# Shaping a nanobody against a RelE/ParE family toxin

The target, a type II toxin-antitoxin system RelE/ParE family toxin from Pseudomonadota: MPHQVKFTPRAERHLRDLQHYIAAEAGPQTAGRYIERVIDYCLRLETFPLRGTQRDDLRAGLRVLGFERRVAIAFSVEDAVVVVHGIFYGGQDFERLWRDKS

The starting nanobody (VHH): QVQLQESGGGLVQPGGSLRLSCAASGRDYAVDILGWFRQAPGKGREFVASILVLLDKTDYTDSVKGRFTISRDNAKNTMYLQMNNLKPEDTATYYCARGQYRRSRRPPESYDHWGQGTQVTVSS

Folding the sequences together gives this model.
Amino acid sequence: MPHQVKFTPRAERHLRDLQHYIAAEAGPQTAGRYIERVIDYCLRLETFPLRGTQRDDLRAGLRVLGFERRVAIAFSVEDAVVVVHGIFYGGQDFERLWRDKS
Amino acid sequence: QVQLQESGGGLVQPGGSLRLSCAASGRDYAVDILGWFRQAPGKGREFVASILVLLDKTDYTDSVKGRFTISRDNAKNTMYLQMNNLKPEDTATYYCARGQYRRSRRPPESYDHWGQGTQVTVSS
Repeated sequence: MPHQVKFTPRAERHLRDLQHYIAAEAGPQTAGRYIERVIDYCLRLETFPLRGTQRDDLRAGLRVLGFERRVAIAFSVEDAVVVVHGIFYGGQDFERLWRDKS
Repeated sequence: QVQLQESGGGLVQPGGSLRLSCAASGRDYAVDILGWFRQAPGKGREFVASILVLLDKTDYTDSVKGRFTISRDNAKNTMYLQMNNLKPEDTATYYCARGQYRRSRRPPESYDHWGQGTQVTVSS
């Protein structure tokens, strides 16, 4: 069975924040298309979940995968479920953004 | 286990309106897709409308565009289908469905949970 991909409340907020940010910069249609591409990329983990760089130093079992050099996707593989913990835009100080609460 | 329950079906004359409701026992997640399908006797389930929860992005089959409107009330965990200017060819059992986002929101296979259906009959 392929893995099931789920998003935490934090990851869901990150997607909403990113959508709002891109909508302000480039309009709602561009934002919607970009967010759909991010979601679609995350869902590929259903088939190939053990991708990205292991970051057990930040959280046991954490992996981080890049999307278009602009987005970091933080996730873990827990049995038959891939849990996406966060979506971070900017591609710069991921560790600070990860540790930033909420 | 998520439970879905449709209501609001009935008999209506051509040109009339109905509003269908779909109550869910659990909350919607941002990546959920919610959909309406219909099935006439002797036919397969046909896509009617969908909404991607995160973006409130809607999709409609061509035959209902401009007449039907899908919407959500997050506080009540309820989705609606407002059906205006109903025609005899809209006669069917209507089902609500819920699944996780996929590139294609029209195939029934993209949806994991289904209601029992509510009958809509459009007749003089």

The site combines a helical face of the toxin with the strand that carries V5, K6 and F7. Its hydrophobic residues, including L15, I35, I39 and L43, lie among the acidic E12, E36, D40 and E46. In the starting nanobody, CDR1 meets target F7, E12 and I39, CDR2 lies against the helices around target R16 and I35, and CDR3 reaches from target E36 and D40 to the strand.

All structures and binding effects described here come from computational prediction, and none has been measured. Residues are numbered sequentially along each chain, not by an antibody scheme. Each mutant is built from and compared with the working design, meaning the best design so far.

## CDR1 and the margins of the site

Y29K, in CDR1, is predicted to improve binding. The tyrosine only grazes target E12, whereas the lysine packs against it. A flexible, positive side chain plausibly suits this acidic neighbour, although no salt bridge appears. The mutation enters the working design.

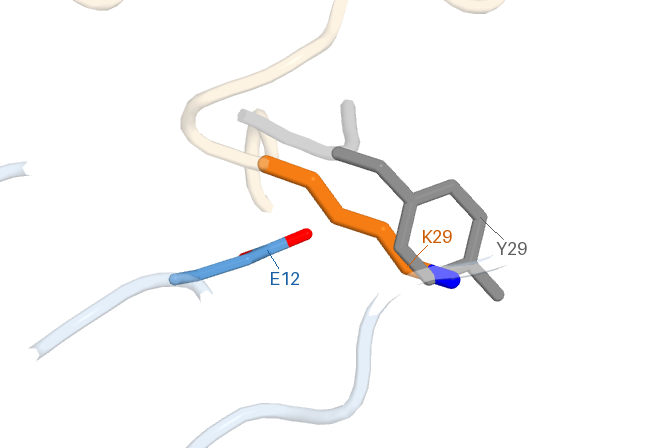
Y29K beside target E12, with the old side chain in gray, the new one in orange and the target in blue. These views use one predicted model apiece and draw its polar contacts as dashes; the text follows the consensus of the predictions, so the two can differ.

With I33V in CDR1, D56N in CDR2 and S104N in CDR3, the modelled interface improves. None of these positions holds a steady contact with the toxin before or after, so the contacts do not explain the gain. All three mutations are carried forward.

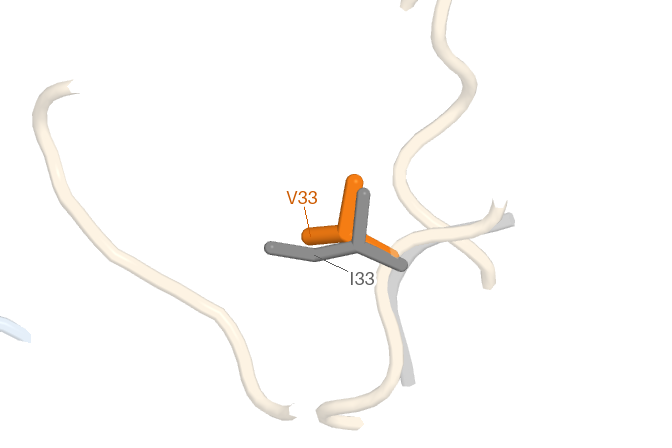
I33V, with no target residue near enough to be drawn.

## CDR2 and CDR3 on the helical face

Y101K, in CDR3, is predicted to impair binding severely. The tyrosine hydrogen-bonds to target E36 and rests against target I39, serving a polar and a hydrophobic neighbour at once. The lysine mutant cannot be placed with confidence, suggesting that a positive charge alone is no substitute. The working design keeps Y101.

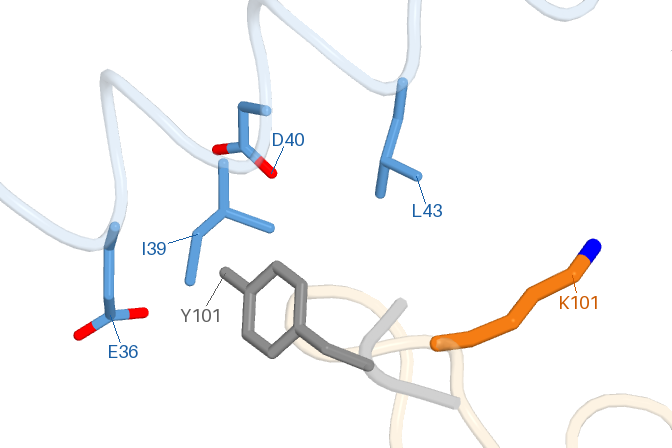
Y101K laid onto the earlier design's pose, near target E36, I39, D40 and L43.

L54Y, in CDR2, makes the modelled interface deteriorate sharply and is dropped. The leucine lies against target R16, and the tyrosine adds target L15 and I35, while binder Y101 and R103 gain packing with target D40. However, the neighbouring L55 loses target G32. The larger ring may unseat the loop, so more contact need not mean a better fit.

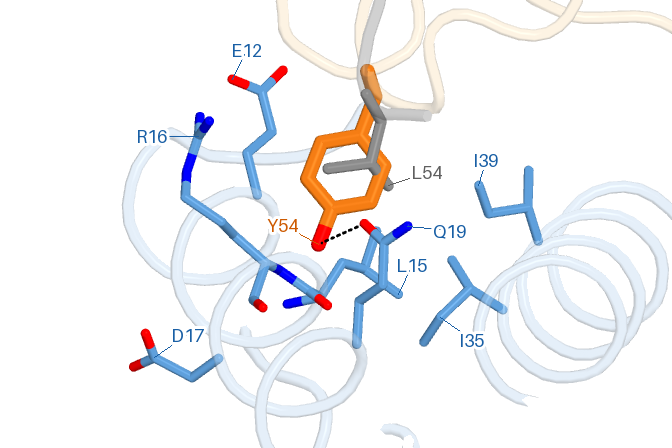
L54Y among target residues including L15, R16 and I35.

Combining V31M in CDR1 with R103H and R105K in CDR3 is predicted to impair binding. M31 keeps target F7 and adds I39, K105 forms a salt bridge with target E36, and H103 replaces the salt bridge to target D40 with a hydrogen bond and packing. Elsewhere, binder K29 and L55 lose target E12 and G32, respectively. These losses may outweigh the gains, but no single mutation can be blamed, and none is kept.

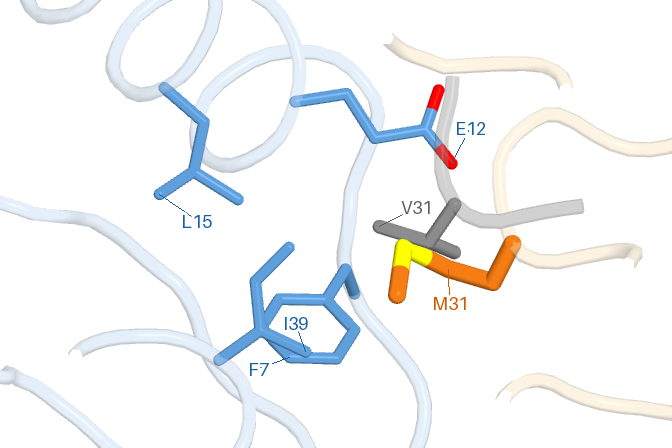
V31M with target F7, E12, L15 and I39.

Under L55A in CDR2 and Q100Y in CDR3, the modelled interface deteriorates greatly. L55 spans target Q19, G32, I35 and E36, of which alanine reaches only G32. Y100 packs against target K6 and moves the backbone hydrogen bond from target V5 to F7, while binder R102 loses its salt bridge to target E46. Lost hydrophobic cover is a likely contributor, and the pair is discarded.

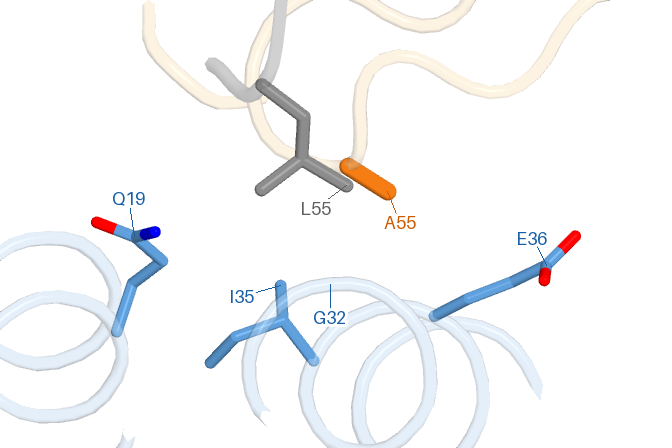
L55A facing target Q19, G32, I35 and E36.

L55P together with Y101K leaves predicted binding about the same, and the working design stands. The pose shifts: P55 keeps target G32, I35 and E36 and makes a backbone hydrogen bond to Q19. K101 has no steady contact, but binder L54 and R102 now cover target I39. This rearrangement may explain why a lysine so costly alone is tolerated here.

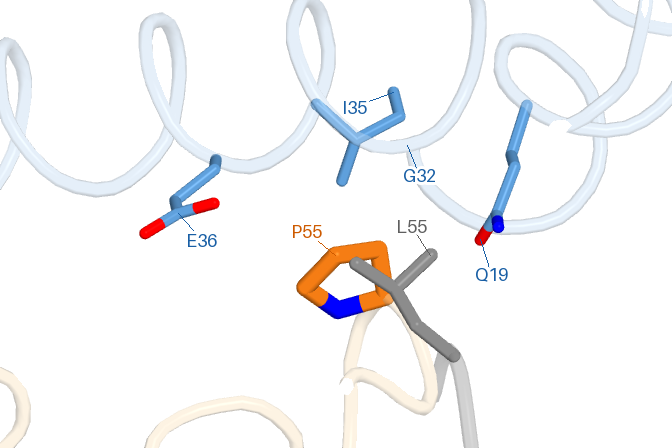
L55P alongside target Q19, G32, I35 and E36.

The mutant carrying K29I and Y101E is predicted to bind far more weakly and is set aside. It has no reliable pose, so new contacts cannot be read. Removing a positive charge beside target E12 and adding a negative one near target E36 and D40 could both be unfavourable on this acidic surface.

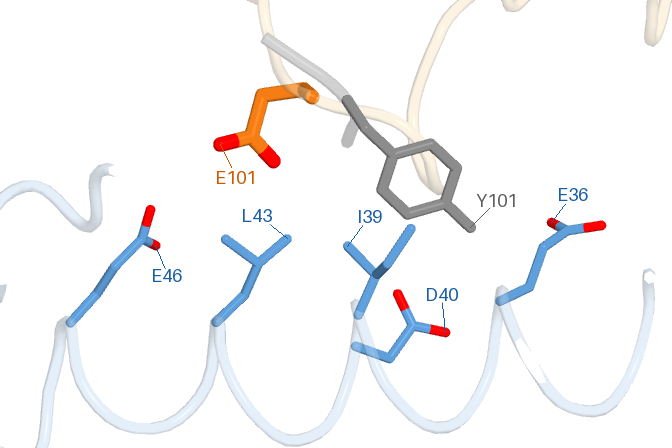
Y101E laid onto the earlier design's pose, near target E36, I39, D40, L43 and E46.

With Y101R, the modelled interface deteriorates. Arginine looks well matched, exchanging the tyrosine's hydrogen bond for salt bridges to target E36 and D40 while packing against I39 and L43. Yet the pose shifts, and binder A30, L54 and L55 lose their packing with target E12, R16 and Q19, respectively. The local gain seems to come at the other loops' expense, and tyrosine stays.

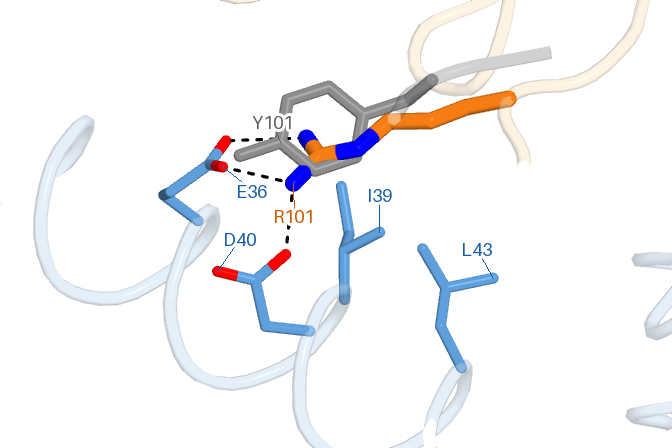
Y101R with target E36, I39, D40 and L43.

K57T, in CDR2, is predicted to impair binding greatly. The lysine lies along target E36 and forms a salt bridge with it, whereas the short, neutral threonine hardly reaches it. Because this mutation comes alone, it is good evidence that reach and charge matter here. K57 is retained.

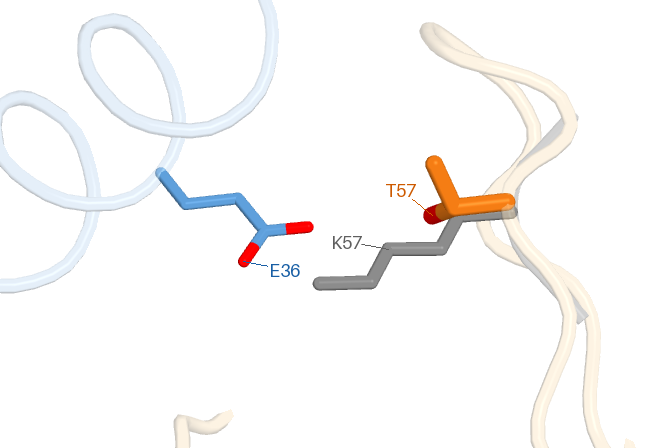
K57T opposite target E36.

When K29R, L55T and Q100L alter all three loops, the modelled interface deteriorates steeply. R29 still meets target E12, but T55 keeps only target G32 from the leucine's patch. L100, lacking a polar side chain, gives up the hydrogen bond to the backbone of target V5, and binder Y101 loses its bond to target E36. Any of these losses could contribute, and the mutant is dropped.

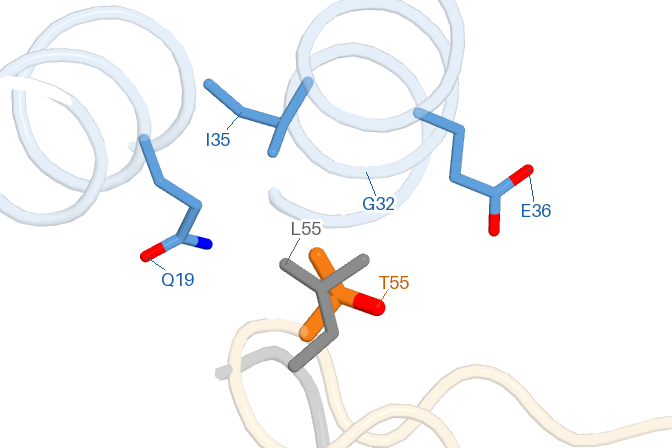
L55T near target Q19, G32, I35 and E36.

## Around target F7, I39 and L43

V31L, in CDR1, makes no appreciable difference to predicted binding. Leucine keeps target F7 and adds I39, and in a shifted pose binder Y101 and R105 gain polar contacts with target D40 and E36. In exchange, K29 loses target E12, and L55 loses target G32 and E36. The changes appear to cancel, and the working design keeps valine.

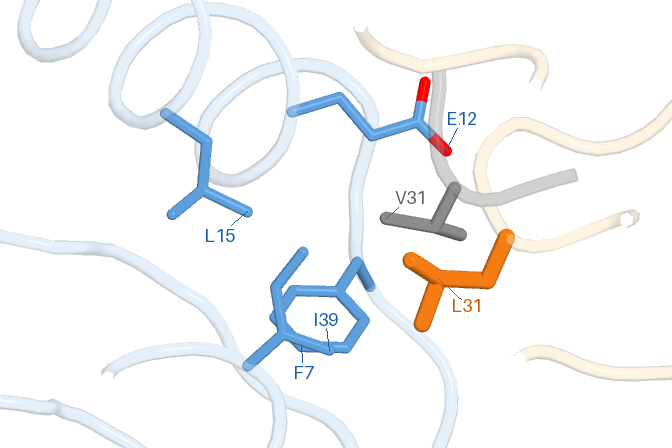
V31L beside target F7, E12, L15 and I39.

Y101I and R103S, both in CDR3, are together predicted to improve binding. I101 gives up the hydrogen bond to target E36 but packs against both I39 and L43, a natural setting for an aliphatic side chain. S103 trades the salt bridge with target D40 for hydrogen bonding to target E46, including through the backbone. Neither mutation is isolated, and both join the working design.

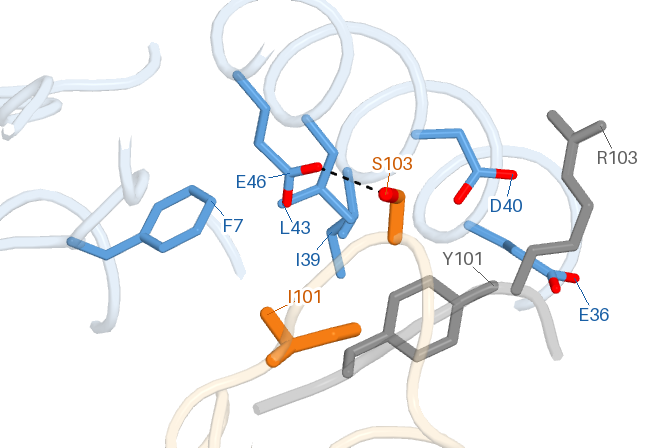
Y101I and R103S with target residues including E36, I39, D40, L43 and E46.

With D28P in CDR1, L55F in CDR2 and R102Q in CDR3, the modelled interface deteriorates badly. Position 28 has no steady contact either way, and F55 meets target I35 and E36 just as leucine does. R102 packs against target Q4, whereas glutamine only brushes the toxin. These modest contact changes do not account for so large a loss. The working design is unchanged.

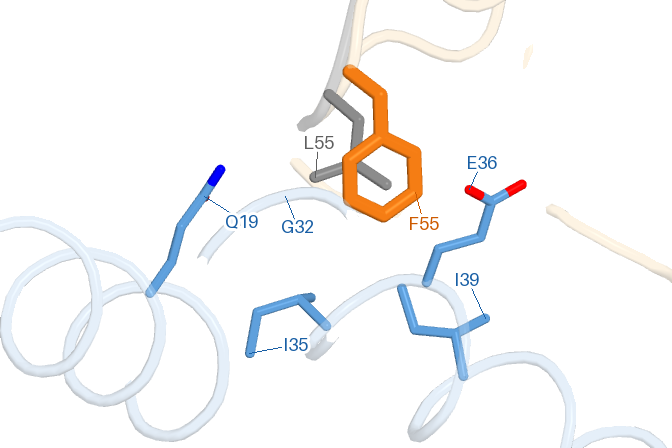
L55F with target Q19, G32, I35, E36 and I39.

Pairing L52F in CDR2 with the reversion I101Y improves the modelled interface. L52 has no steady contact, but the larger phenylalanine reaches target I39, and Y101 packs against target E36 and I39 instead of I39 and L43. Binder L55 regains target G32, and Q100 its hydrogen bond to the backbone of target V5. Two rings may cover target I39 especially well, though their shares cannot be separated. Both mutations are carried forward.

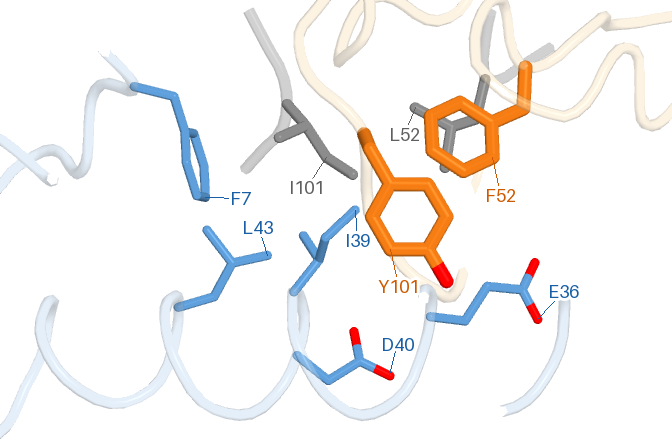
I101Y and L52F with target F7, E36, I39, D40 and L43.

V31L, Y101G and R102K in combination are predicted to impair binding heavily and are not kept. L31 adds contact with target L15, but glycine has no side chain to replace the tyrosine's packing. K102 rests on target L43 and loses the salt bridge to target E46, and Q100 loses its bond to target V5. Since V31L alone is neutral in an earlier design, the CDR3 mutations are the likelier cause.

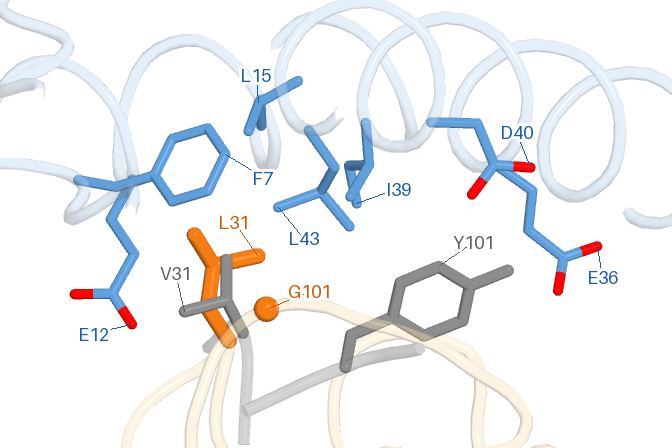
V31L and Y101G among target residues including F7, E12, L15, I39 and L43.

With K29H and Y101F, the modelled interface deteriorates, so neither is adopted. F101 keeps the tyrosine's packing with target E36 and I39, while H29 only skims target E12. Weaker contact there fits the earlier benefit of Y29K, although losing the tyrosine hydroxyl may also matter.

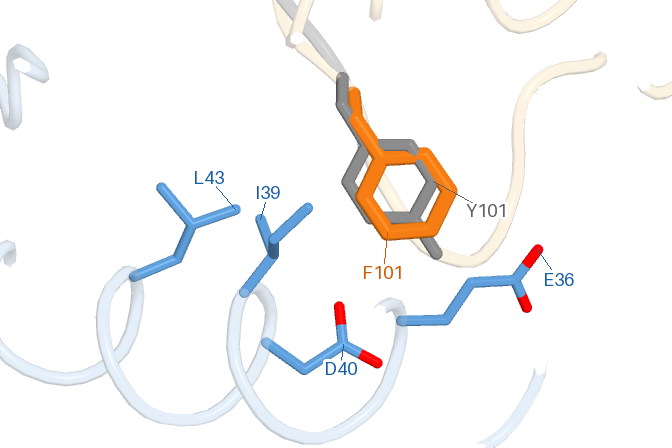
Y101F against target E36, I39, D40 and L43.

## The whole interface

The best design overall is the one produced by L52F and I101Y. It differs from the start by Y29K, I33V, L52F, D56N, R103S and S104N. Its predicted binding is far better than the starting nanobody's, and its interface is modelled with confidence.

Its sequence: QVQLQESGGGLVQPGGSLRLSCAASGRDKAVDVLGWFRQAPGKGREFVASIFVLLNKTDYTDSVKGRFTISRDNAKNTMYLQMNNLKPEDTATYYCARGQYRSNRRPPESYDHWGQGTQVTVSS

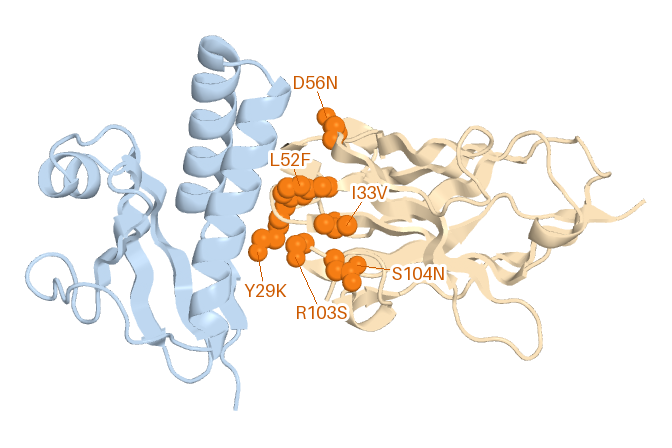
The final complex, with the target pale blue, the binder pale orange and side chains that differ from the start as orange spheres.

The predictions favour a hydrophobic centre of well-fitted side chains: binder V31 on target F7, F52 and Y101 on target I39, L54 along target R16, and L55 across target Q19, G32, I35 and E36. Position 101 does best with a bulky, uncharged residue, either tyrosine or, alongside R103S, isoleucine.

Around that centre, they favour long, positive side chains facing the toxin's acids, with binder K29 at target E12, K57 at target E36 and R102 at target E46. Binder Q100 adds a hydrogen bond to the target strand, and the backbone of A30 adds one to target E12.

The predictions argue against tyrosine at 54, threonine at 57 and a charge introduced alone at 101. Mutants with alanine, threonine or phenylalanine at 55, or glycine or glutamate at 101, also fare poorly, though always in combination with other mutations. On this surface, a new contact is best judged by whether all three loops stay seated.